A binder for this phosphohistidine phosphatase from Cytophagales faces two kinds of chemistry at once. The site includes a pocket rich in arginine, histidine and lysine, and beside it a surface of aromatic and aliphatic side chains edged with polar groups. Covering both means compensating the charges that lose their water while fitting closely against the nonpolar surface.

The target sequence: MSITLYIVRHAKAEDRAIFMSDFDRELTSDGIMAAARVGRYLHEKGIQPDIIISSPAPRAKSTAKVVAEQVGYDVAQVQLNEKLYEGGPKAYLAAINALPDTTEAAMIVGHNPDVSYLAEFLTHQSIGSMSKGEVVAVSFKELTWAEVSGRTGSMVFQIGPKQIVN

The starting design, a 68-residue minibinder: QLSPIEKRRQLEENFFDYWAELVIENHGPEAFSDDDDDDLTEEQRKAKFKVPGLTIGEYYEIYLAENQ

Predicted structure:
Amino acid sequence: MSITLYIVRHAKAEDRAIFMSDFDRELTSDGIMAAARVGRYLHEKGIQPDIIISSPAPRAKSTAKVVAEQVGYDVAQVQLNEKLYEGGPKAYLAAINALPDTTEAAMIVGHNPDVSYLAEFLTHQSIGSMSKGEVVAVSFKELTWAEVSGRTGSMVFQIGPKQIVN
Amino acid sequence: QLSPIEKRRQLEENFFDYWAELVIENHGPEAFSDDDDDDLTEEQRKAKFKVPGLTIGEYYEIYLAENQ
Repeated sequence: MSITLYIVRHAKAEDRAIFMSDFDRELTSDGIMAAARVGRYLHEKGIQPDIIISSPAPRAKSTAKVVAEQVGYDVAQVQLNEKLYEGGPKAYLAAINALPDTTEAAMIVGHNPDVSYLAEFLTHQSIGSMSKGEVVAVSFKELTWAEVSGRTGSMVFQIGPKQIVN
Repeated sequence: QLSPIEKRRQLEENFFDYWAELVIENHGPEAFSDDDDDDLTEEQRKAKFKVPGLTIGEYYEIYLAENQ
């Protein structure tokens, strides 16, 4: 039995304006379109997560909701986890370890560098910096979510908006 | 008193704190910014997150060996 984690970096966001907090930065029009492209790609591959968790920052939340819409996931059921904003990779791992055992596939949407470090920590892959809107899919064979740990995962794919033509 | 899973989680939390310190020492605290990096080459993307020359996964293996 395998469980699958989809690690997502939020899509392209506006630069921080002088009177705007970093938290409040929103997706650009290009970012929204890129998130939709990624979500449609996942849908065409038959991917629908059982649980989508996102950082509460608007750029991450909007990415999660756009992807959710494309994959047929109820947008109202996207979960927000406050610790995924500036909590480091350990906040992501904690959220993963707390997933219900009934979950076969989960998506977690957040920020660099945390998502990139998380992906490299969980796999044997040299991934580097994930691009905006990119998804890294990681499978864990014969593990519970509580047992997900460093280098216990295998990368299934890595895909981003730049690689998705159309 | 900690279970094997709880011991592993504590080890991992300690490792992530250690890793954060290494990143700050080598790249500065701005390395943790979720900034615009659209202009980076693939080589630059891979290099940006190494300390120095090793990935977080490679450092984790070293960390495990040193903390058995």

The binder sets its first and third helices against the nonpolar surface and extends an aspartate-rich loop toward the pocket. Each round applies several swaps to the running best and is compared with it. All structures and effects on binding come from a computer model's assessment of the interface, and none is measured.

## Round 1: Glu12Asp/Lys48Ile

Glu12Asp/Lys48Ile is predicted to strengthen binding over the starting design. In the first helix, Asp12 keeps the glutamate's contacts with target Leu93 and Phe121 and its hydrogen bond to Ser149. In the second, Ile48 grazes target Ser129, where lysine had no steady partner.

Nearby, binder Ile5 now meets target Ala146, and binder Arg8 and Arg9 form hydrogen bonds to target Ser149 and the Asn97 backbone, respectively, although binder Thr55 leaves target Glu120. The shorter acid may let the first helix settle closer, but neither swap is tested alone. Both are carried forward.

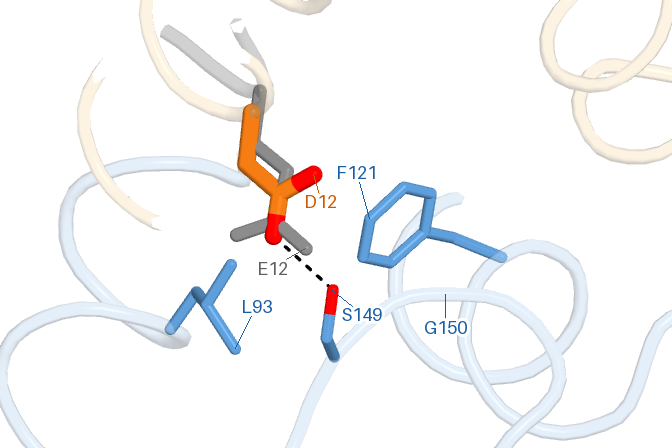
Glu12Asp beside target Leu93, Phe121 and Ser149, with the old side chain gray, the new one orange and target residues blue. Only one of the repeated predictions is pictured each time, with dashes for its possible hydrogen bonds; some don't hold up in repeat predictions, and the text doesn't count them.

## Round 2: Ile5Val/Lys7Arg/Arg9Gln

With Ile5Val/Lys7Arg/Arg9Gln, all in the first helix, predicted binding is essentially unchanged. Valine reaches target Ala146 as isoleucine does, and neither residue at position 7 has a steady contact. Gln9 rests against target Asn97 and bonds to the backbone of Ala146 instead of that of Asn97, apparently an even trade. The running best stays.

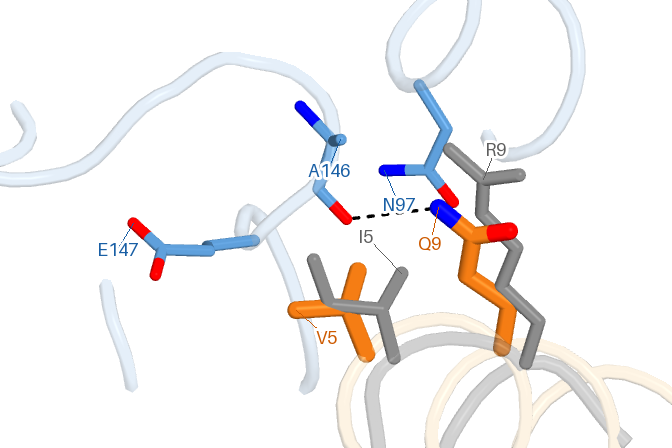
Arg9Gln and Ile5Val near target Asn97, Ala146 and Glu147.

## Round 3: Asp12Tyr/Asp17Glu/Trp19Ile/Gly57His

Asp12Tyr/Asp17Glu/Trp19Ile/Gly57His is far less likely to bind, by the model, and is dropped. It cannot be placed reliably on the target, so only the old contacts offer clues. Tyrosine may crowd the space that Asp12 occupies by target Leu93 and Phe121, and isoleucine offers less surface than Trp19 to target Tyr117. The salt bridge from binder Asp17 to target Lys90 could also shift.

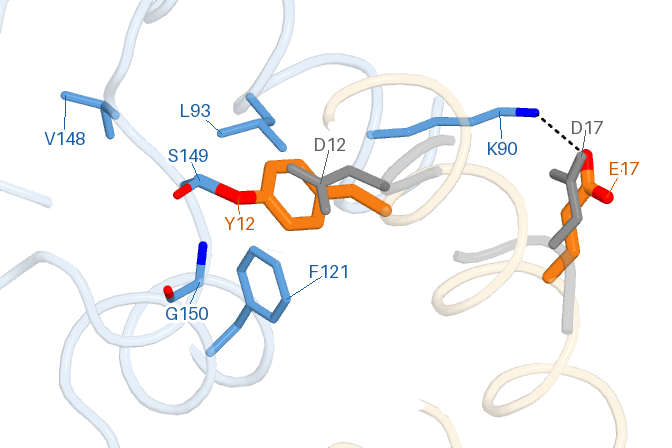
Asp12Tyr and Asp17Glu with target Lys90, Leu93, Phe121 and Ser149.

## Round 4: Arg9Gln/Lys46Thr

The model finds Arg9Gln/Lys46Thr about as likely to bind as the running best, which is retained. Gln9 again trades one hydrogen bond to the target backbone for another. In the second helix, Thr46 gives up the lysine's contacts with target Ile127 and Gly128, and binder Asp35 and Asp38 lose backbone hydrogen bonds. These interactions seem to be dispensable here.

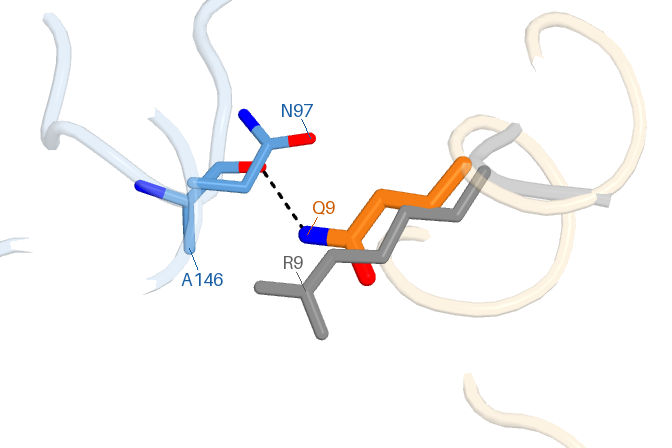
Arg9Gln beside target Asn97 and Ala146.

## Round 5: Glu13Ala/Phe49Tyr

Glu13Ala/Phe49Tyr neither boosts nor diminishes predicted binding, and is not kept. Binder position 13 only brushes target Lys90 with either side chain. In the loop after the second helix, Tyr49 holds the phenylalanine's place against target Pro113, Ser116, Tyr117 and Ser129, adding Asn112 and losing Gly128. This partly polar patch appears to have room for a hydroxyl.

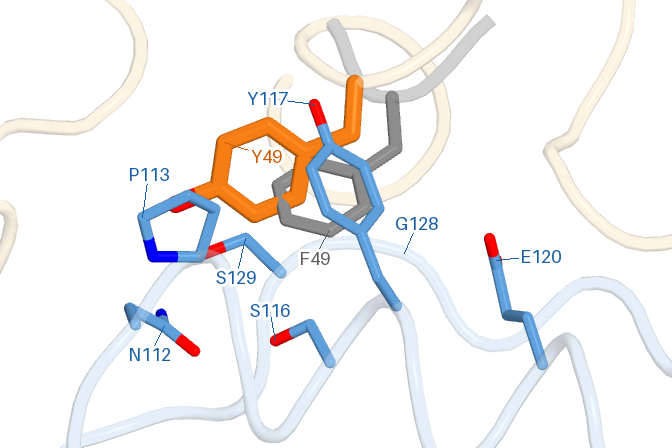
Phe49Tyr among target Asn112, Pro113, Ser116, Tyr117 and Ser129.

## Round 6: Lys46His/Phe49His

Predicted binding holds level with Lys46His/Phe49His. His46 adds hydrogen bonds to target Ser126 and the Ile127 backbone, while the smaller ring of His49 no longer reaches target Pro113. Binder Arg9 also loses its bond to target Asn97. Gains and losses may cancel, and the running best is unchanged.

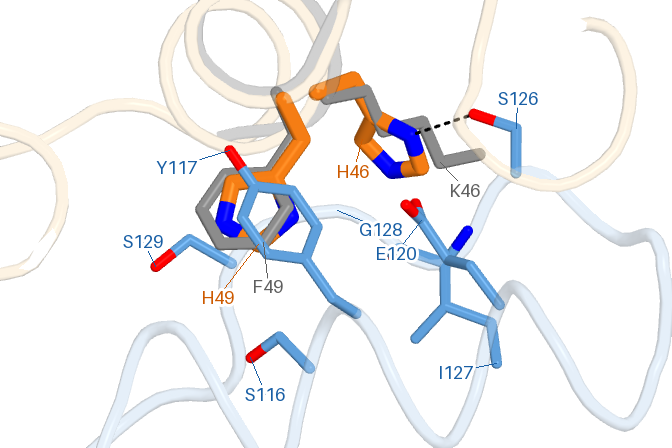
Phe49His and Lys46His with target Ser116, Tyr117, Ser126 and Ile127.

## Round 7: Asp17Trp/Asp35Gln/Asp36Tyr/Thr55Gln

Asp17Trp/Asp35Gln/Asp36Tyr/Thr55Gln is predicted to weaken binding greatly, and yields no trustworthy complex. In the running best, binder Asp17 and Asp36 form salt bridges with target Lys90 and Lys132, and the Asp35 backbone bonds to target Arg9. Removing three acids that face basic residues is a plausible cause, though the swap at binder Thr55, beside target Ser126, may contribute. None is kept.

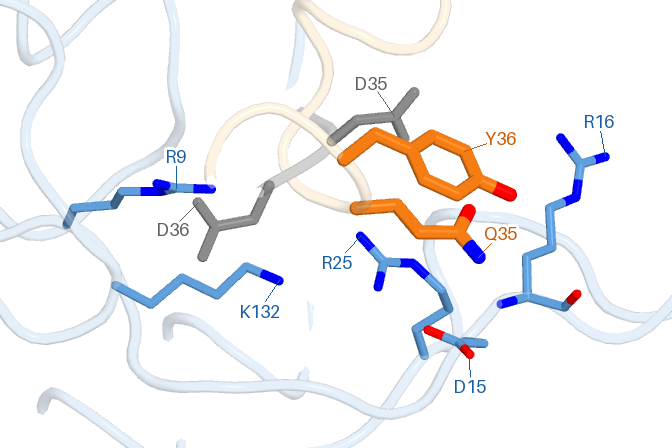
Asp35Gln and Asp36Tyr near target Arg9, Arg25 and Lys132.

## Round 8: Phe15Leu/Phe16Lys/Trp19Lys/Gly57Gln

By the model, Phe15Leu/Phe16Lys/Trp19Lys/Gly57Gln makes binding much less likely, so it is set aside. Its position on the target is too uncertain to give new contacts. Before the swaps, three rings on the first helix cover target Pro89, Lys90, Leu93, Tyr117 and Phe121. Lysines would bring charge onto this largely nonpolar surface, one of them next to target Lys90, which is probably costly.

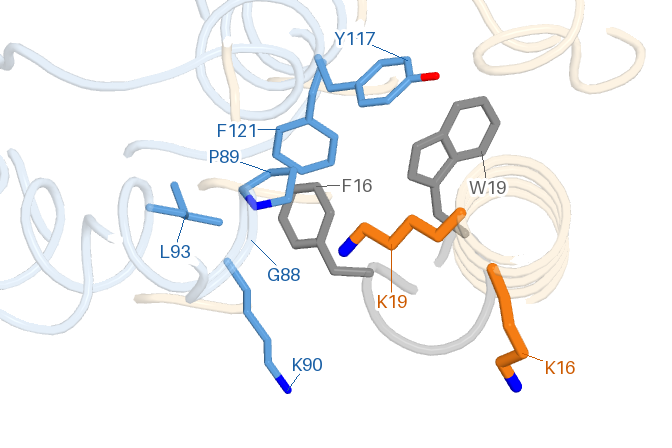
Phe16Lys and Trp19Lys, overlaid on the earlier design's pose, with target Pro89, Lys90, Tyr117 and Phe121.

## Round 9: Ile5Val/Arg9Gln/Phe49Tyr/Glu61Asp

Ile5Val/Arg9Gln/Phe49Tyr/Glu61Asp is predicted to boost binding and becomes the running best. Val5 and Gln9 behave as in round 2, while Tyr49 repeats its round 5 contacts and adds a hydrogen bond from its backbone to target Tyr117. In the third helix, Asp61 keeps the glutamate's hydrogen bond to target His124 and salt bridge with Arg151, but no longer lies against that arginine.

Only Glu61Asp is new, the others having appeared in neutral rounds. The shorter acid may hold the same partners with less flexibility to lose, or the benefit may need the whole combination.

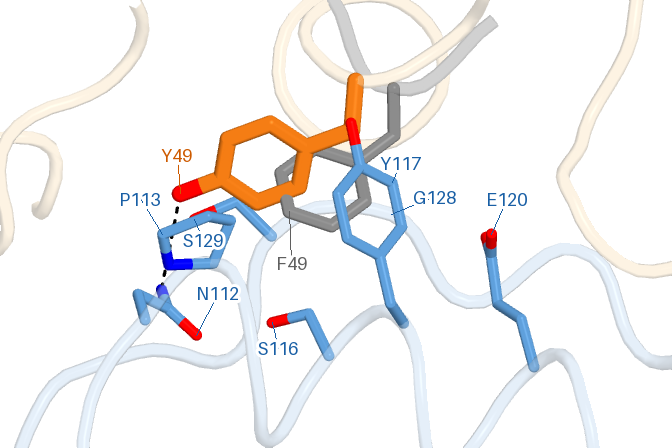
Phe49Tyr beside target Asn112, Pro113, Ser116, Tyr117 and Ser129.

## Round 10: Phe16Leu/Asp36Ala/Leu64Ala

Together, Phe16Leu/Asp36Ala/Leu64Ala are predicted to diminish binding, and are not adopted. Leu16 touches the same target residues as phenylalanine: Pro89, Lys90, Leu93 and Phe121. Ala36 loses a faint contact with target Lys132. In the third helix, Ala64 loses the leucine's packing against target Arg151, and binder Asp61 stops resting on target His124. A loosened third helix is one possible explanation.

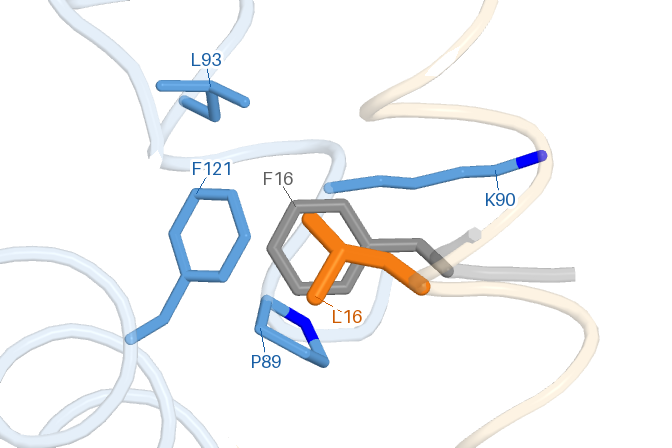
Phe16Leu among target Pro89, Lys90, Leu93 and Phe121.

## Round 11: Glu13Ala/Ile62Arg

Glu13Ala/Ile62Arg leaves predicted binding about where it was. Ala13 lies against target Lys90, which the glutamate only skims, and binder position 62 has no lasting contact before or after. Binder Asp38 gains a salt bridge with target Lys12 without evident benefit. Both swapped positions look peripheral, and the running best stands.

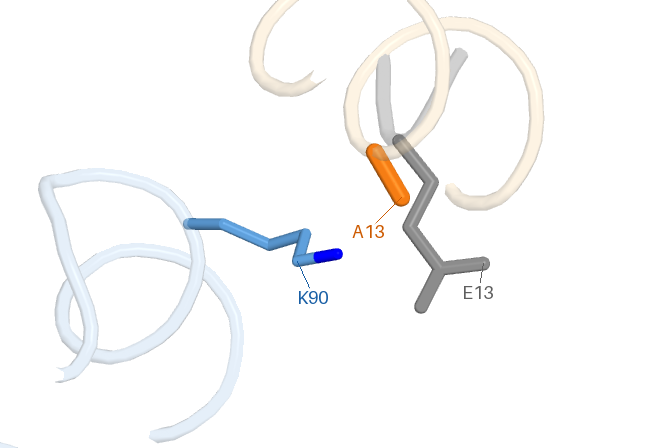
Glu13Ala next to target Lys90.

## Round 12: Asp12Pro/Glu58Asp

The model predicts that Asp12Pro/Glu58Asp sharply weakens binding. Pro12 still meets target Leu93 and Phe121 but loses the hydrogen bond to Ser149. Binder Arg8 and Tyr60 lose theirs to that serine too, and Arg8 releases the backbone of target Gly150. Binder position 58 merely grazes target His124 either way. Proline, which lacks a backbone NH, probably distorts the helix and unsettles this network. The pair is discarded.

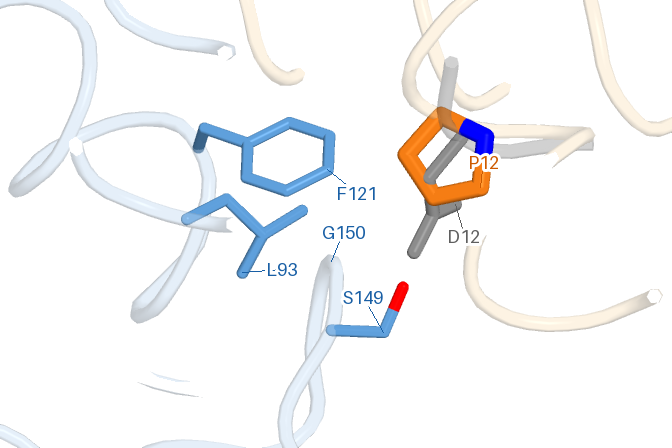
Asp12Pro with target Leu93, Phe121, Ser149 and Gly150.

## Round 13: Phe16Leu/Asp36Ser/Asp38Glu

Phe16Leu/Asp36Ser/Asp38Glu is about as likely to bind as the running best, by the model, and does not replace it. Leu16 again preserves the ring's contacts. In the acidic loop, Ser36 loses touch with target Lys132, while the longer Glu38 forms a salt bridge to it. Leucine thus seems tolerable at position 16, suggesting that the loss in round 10 comes from Leu64Ala or from removing a loop acid without compensation.

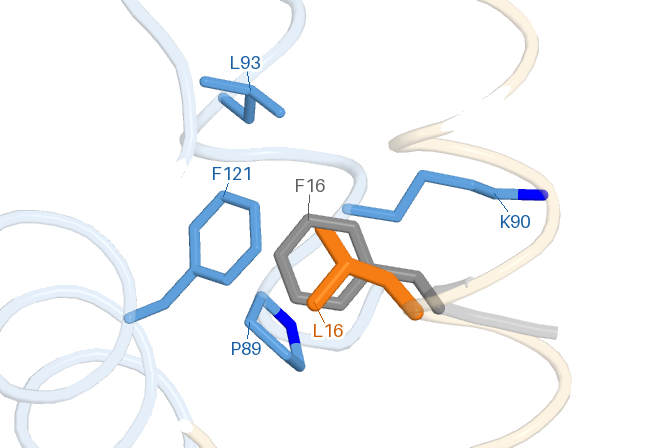
Phe16Leu against target Pro89, Lys90, Leu93 and Phe121.

## Round 14: Phe16Glu/Val23His/Ile56Trp/Asp61Tyr

Phe16Glu/Val23His/Ile56Trp/Asp61Tyr is predicted to diminish binding severely and is rejected. No dependable arrangement of the two chains emerges. Glutamate would put a charge where Phe16 covers target Leu93 and Phe121. Histidine and tryptophan add bulk where Val23 and Ile56 meet target Tyr117, and tyrosine cannot reproduce the salt bridge from Asp61 to target Arg151. Any of these could be responsible.

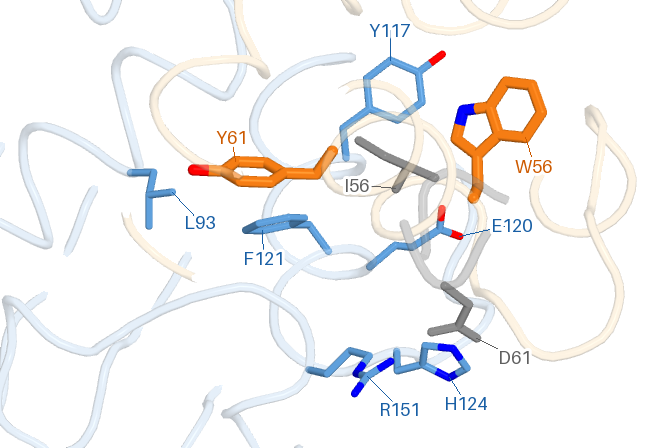
Asp61Tyr and Ile56Trp, overlaid on the earlier design's pose, with target Tyr117, Phe121, His124 and Arg151.

## Round 15: Arg8Trp/Asp12Glu/Phe15Tyr/Phe16Leu

With Arg8Trp/Asp12Glu/Phe15Tyr/Phe16Leu, the design is much less likely to bind, by the model, which cannot place it with confidence. Glu12 and Leu16 have each been accommodated before, so suspicion falls mainly on the other two. Tryptophan is unlikely to reproduce the hydrogen bonds from Arg8 to target Ser149 and Gly150, and Tyr15 may bury a hydroxyl against target Phe121. The running best stays.

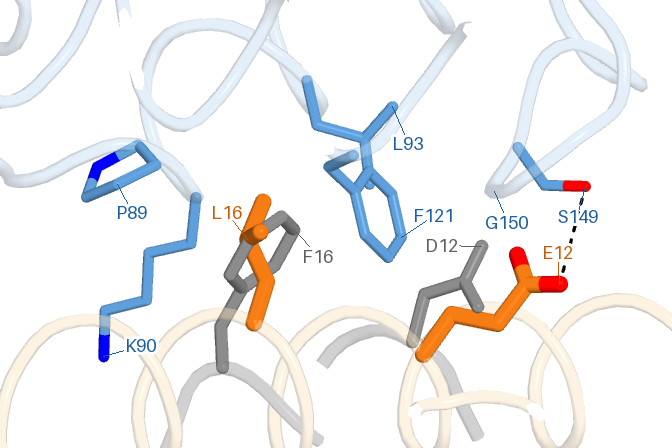
Phe16Leu and Asp12Glu near target Pro89, Leu93, Phe121 and Ser149.

## Round 16: Glu13Tyr/Phe16Asn

Glu13Tyr/Phe16Asn is predicted to weaken binding by a wide margin and is not kept. Tyr13 gains contacts, lying against target Lys90, Leu93 and Ala94 and bonding to Asn97. Asn16, however, retains only target Pro89 and Lys90, losing Leu93 and Phe121. The likely lesson is that new contacts at the edge cannot repay the loss of nonpolar packing at position 16.

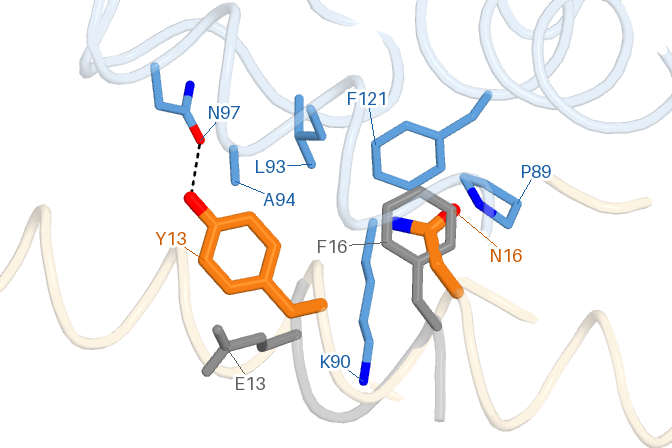
Phe16Asn and Glu13Tyr with target Lys90, Leu93, Ala94, Asn97 and Phe121.

## Round 17: Phe15Leu/Tyr49Trp

Predicted binding is greatly diminished by Phe15Leu/Tyr49Trp, and both swaps are dropped. Leu15 still meets target Phe121, and Trp49 keeps the tyrosine's neighbours, losing only the backbone hydrogen bond to target Tyr117. The contacts do not explain so large a fall. The bulkier ring may fit poorly, or leucine may be a weak substitute for aromatic packing.

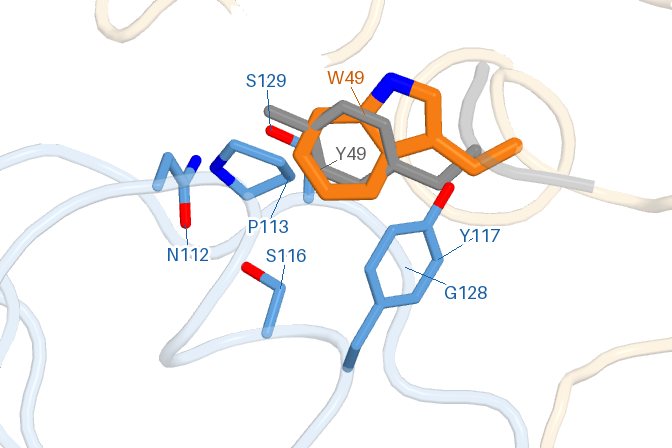
Tyr49Trp among target Asn112, Pro113, Ser116, Tyr117 and Ser129.

## Round 18: Asn14Asp/His27Leu/Pro52Asp

Asn14Asp/His27Leu/Pro52Asp is more likely to bind, by the model, and all three swaps join the running best. Leu27, in the first helix, just reaches target Tyr117, where histidine had no steady contact. Asp14 in that helix and Asp52 in a loop have no steady partners, like the residues they replace.

The gains appear elsewhere: binder Asp36 and Asp37 form salt bridges with target Lys12 and Lys132, respectively, and the Asp35 backbone bonds to target Arg9. Added negative charge or a change in loop shape may help, but direct contacts do not account for the result.

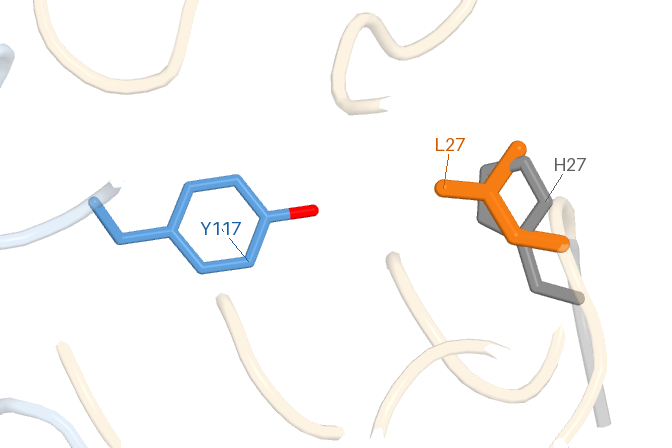
His27Leu beside target Tyr117.

## Round 19: Glu13Ala/Tyr18Phe/Ser33Asp

Glu13Ala/Tyr18Phe/Ser33Asp makes no clear difference to predicted binding and is not carried forward. Ala13 rests on target Lys90 as glutamate does, binder position 18 has no steady contact, and loop position 33 skims target Asn112 and Pro113 with either residue. Unchanged contacts fit the unchanged outcome.

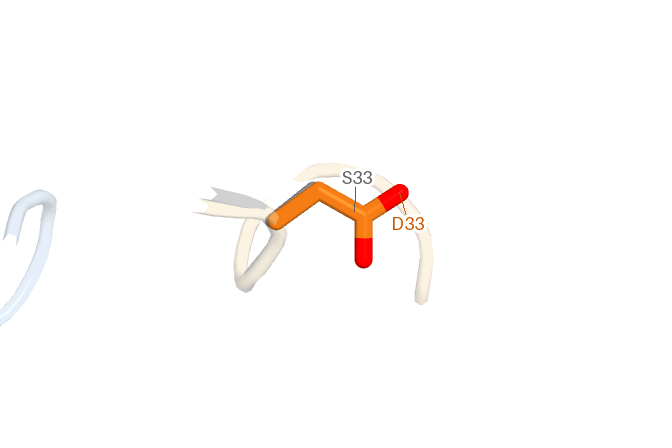
Ser33Asp, with no target residue close enough to be drawn.

## What this target wants

The best design overall is the one from round 18, which combines the swaps of rounds 1, 9 and 18. It is predicted to bind far better than the start, and its interface is modelled with confidence.

Its sequence: QLSPVEKRQQLDEDFFDYWAELVIENLGPEAFSDDDDDDLTEEQRKAIYKVDGLTIGEYYDIYLAENQ

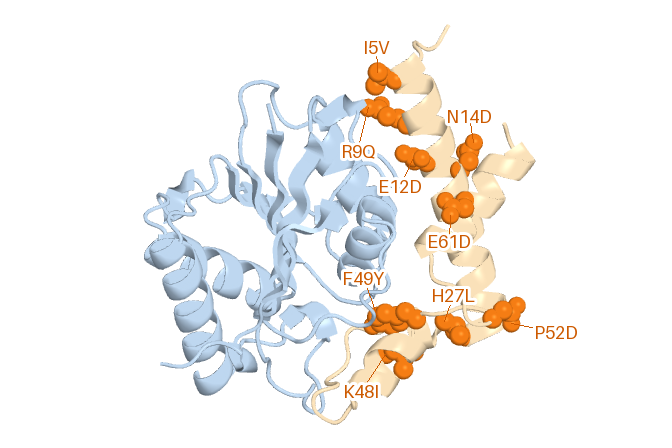
The final complex, with the target pale blue, the binder pale orange and side chains that differ from the start as orange spheres.

At the basic pocket, the predictions favor an acidic loop. Binder Asp34 pairs with target Arg9 and Arg59 and bonds to His10 and His111, although no swap tests its importance. Binder Asp36, Asp37 and Asp38 between them engage target Arg9, Lys12 and Lys132. Outside the pocket, binder Asp17 pairs with target Lys90.

Over target Leu93, Tyr117 and Phe121, they favor a nonpolar face, supplied by binder Phe15, Phe16, Trp19, Val23 and Ile56. Position 16 appears to need a hydrophobic side chain, either phenylalanine or leucine. Position 49 suits a single ring, with tyrosine in the best design.

Around that face, the favored designs carry short acids: binder Asp12 joins Arg8 and Tyr60 in bonding to target Ser149, and binder Asp61 holds target His124 and Arg151. Binder positions 5, 9, 13 and 46 accept some variation.

The changes to avoid, each inferred from swaps made in groups, are proline at binder position 12, polar or charged residues on the nonpolar face, much larger side chains at positions 12, 49 and 56, and the removal of several acids that face the target's basic residues.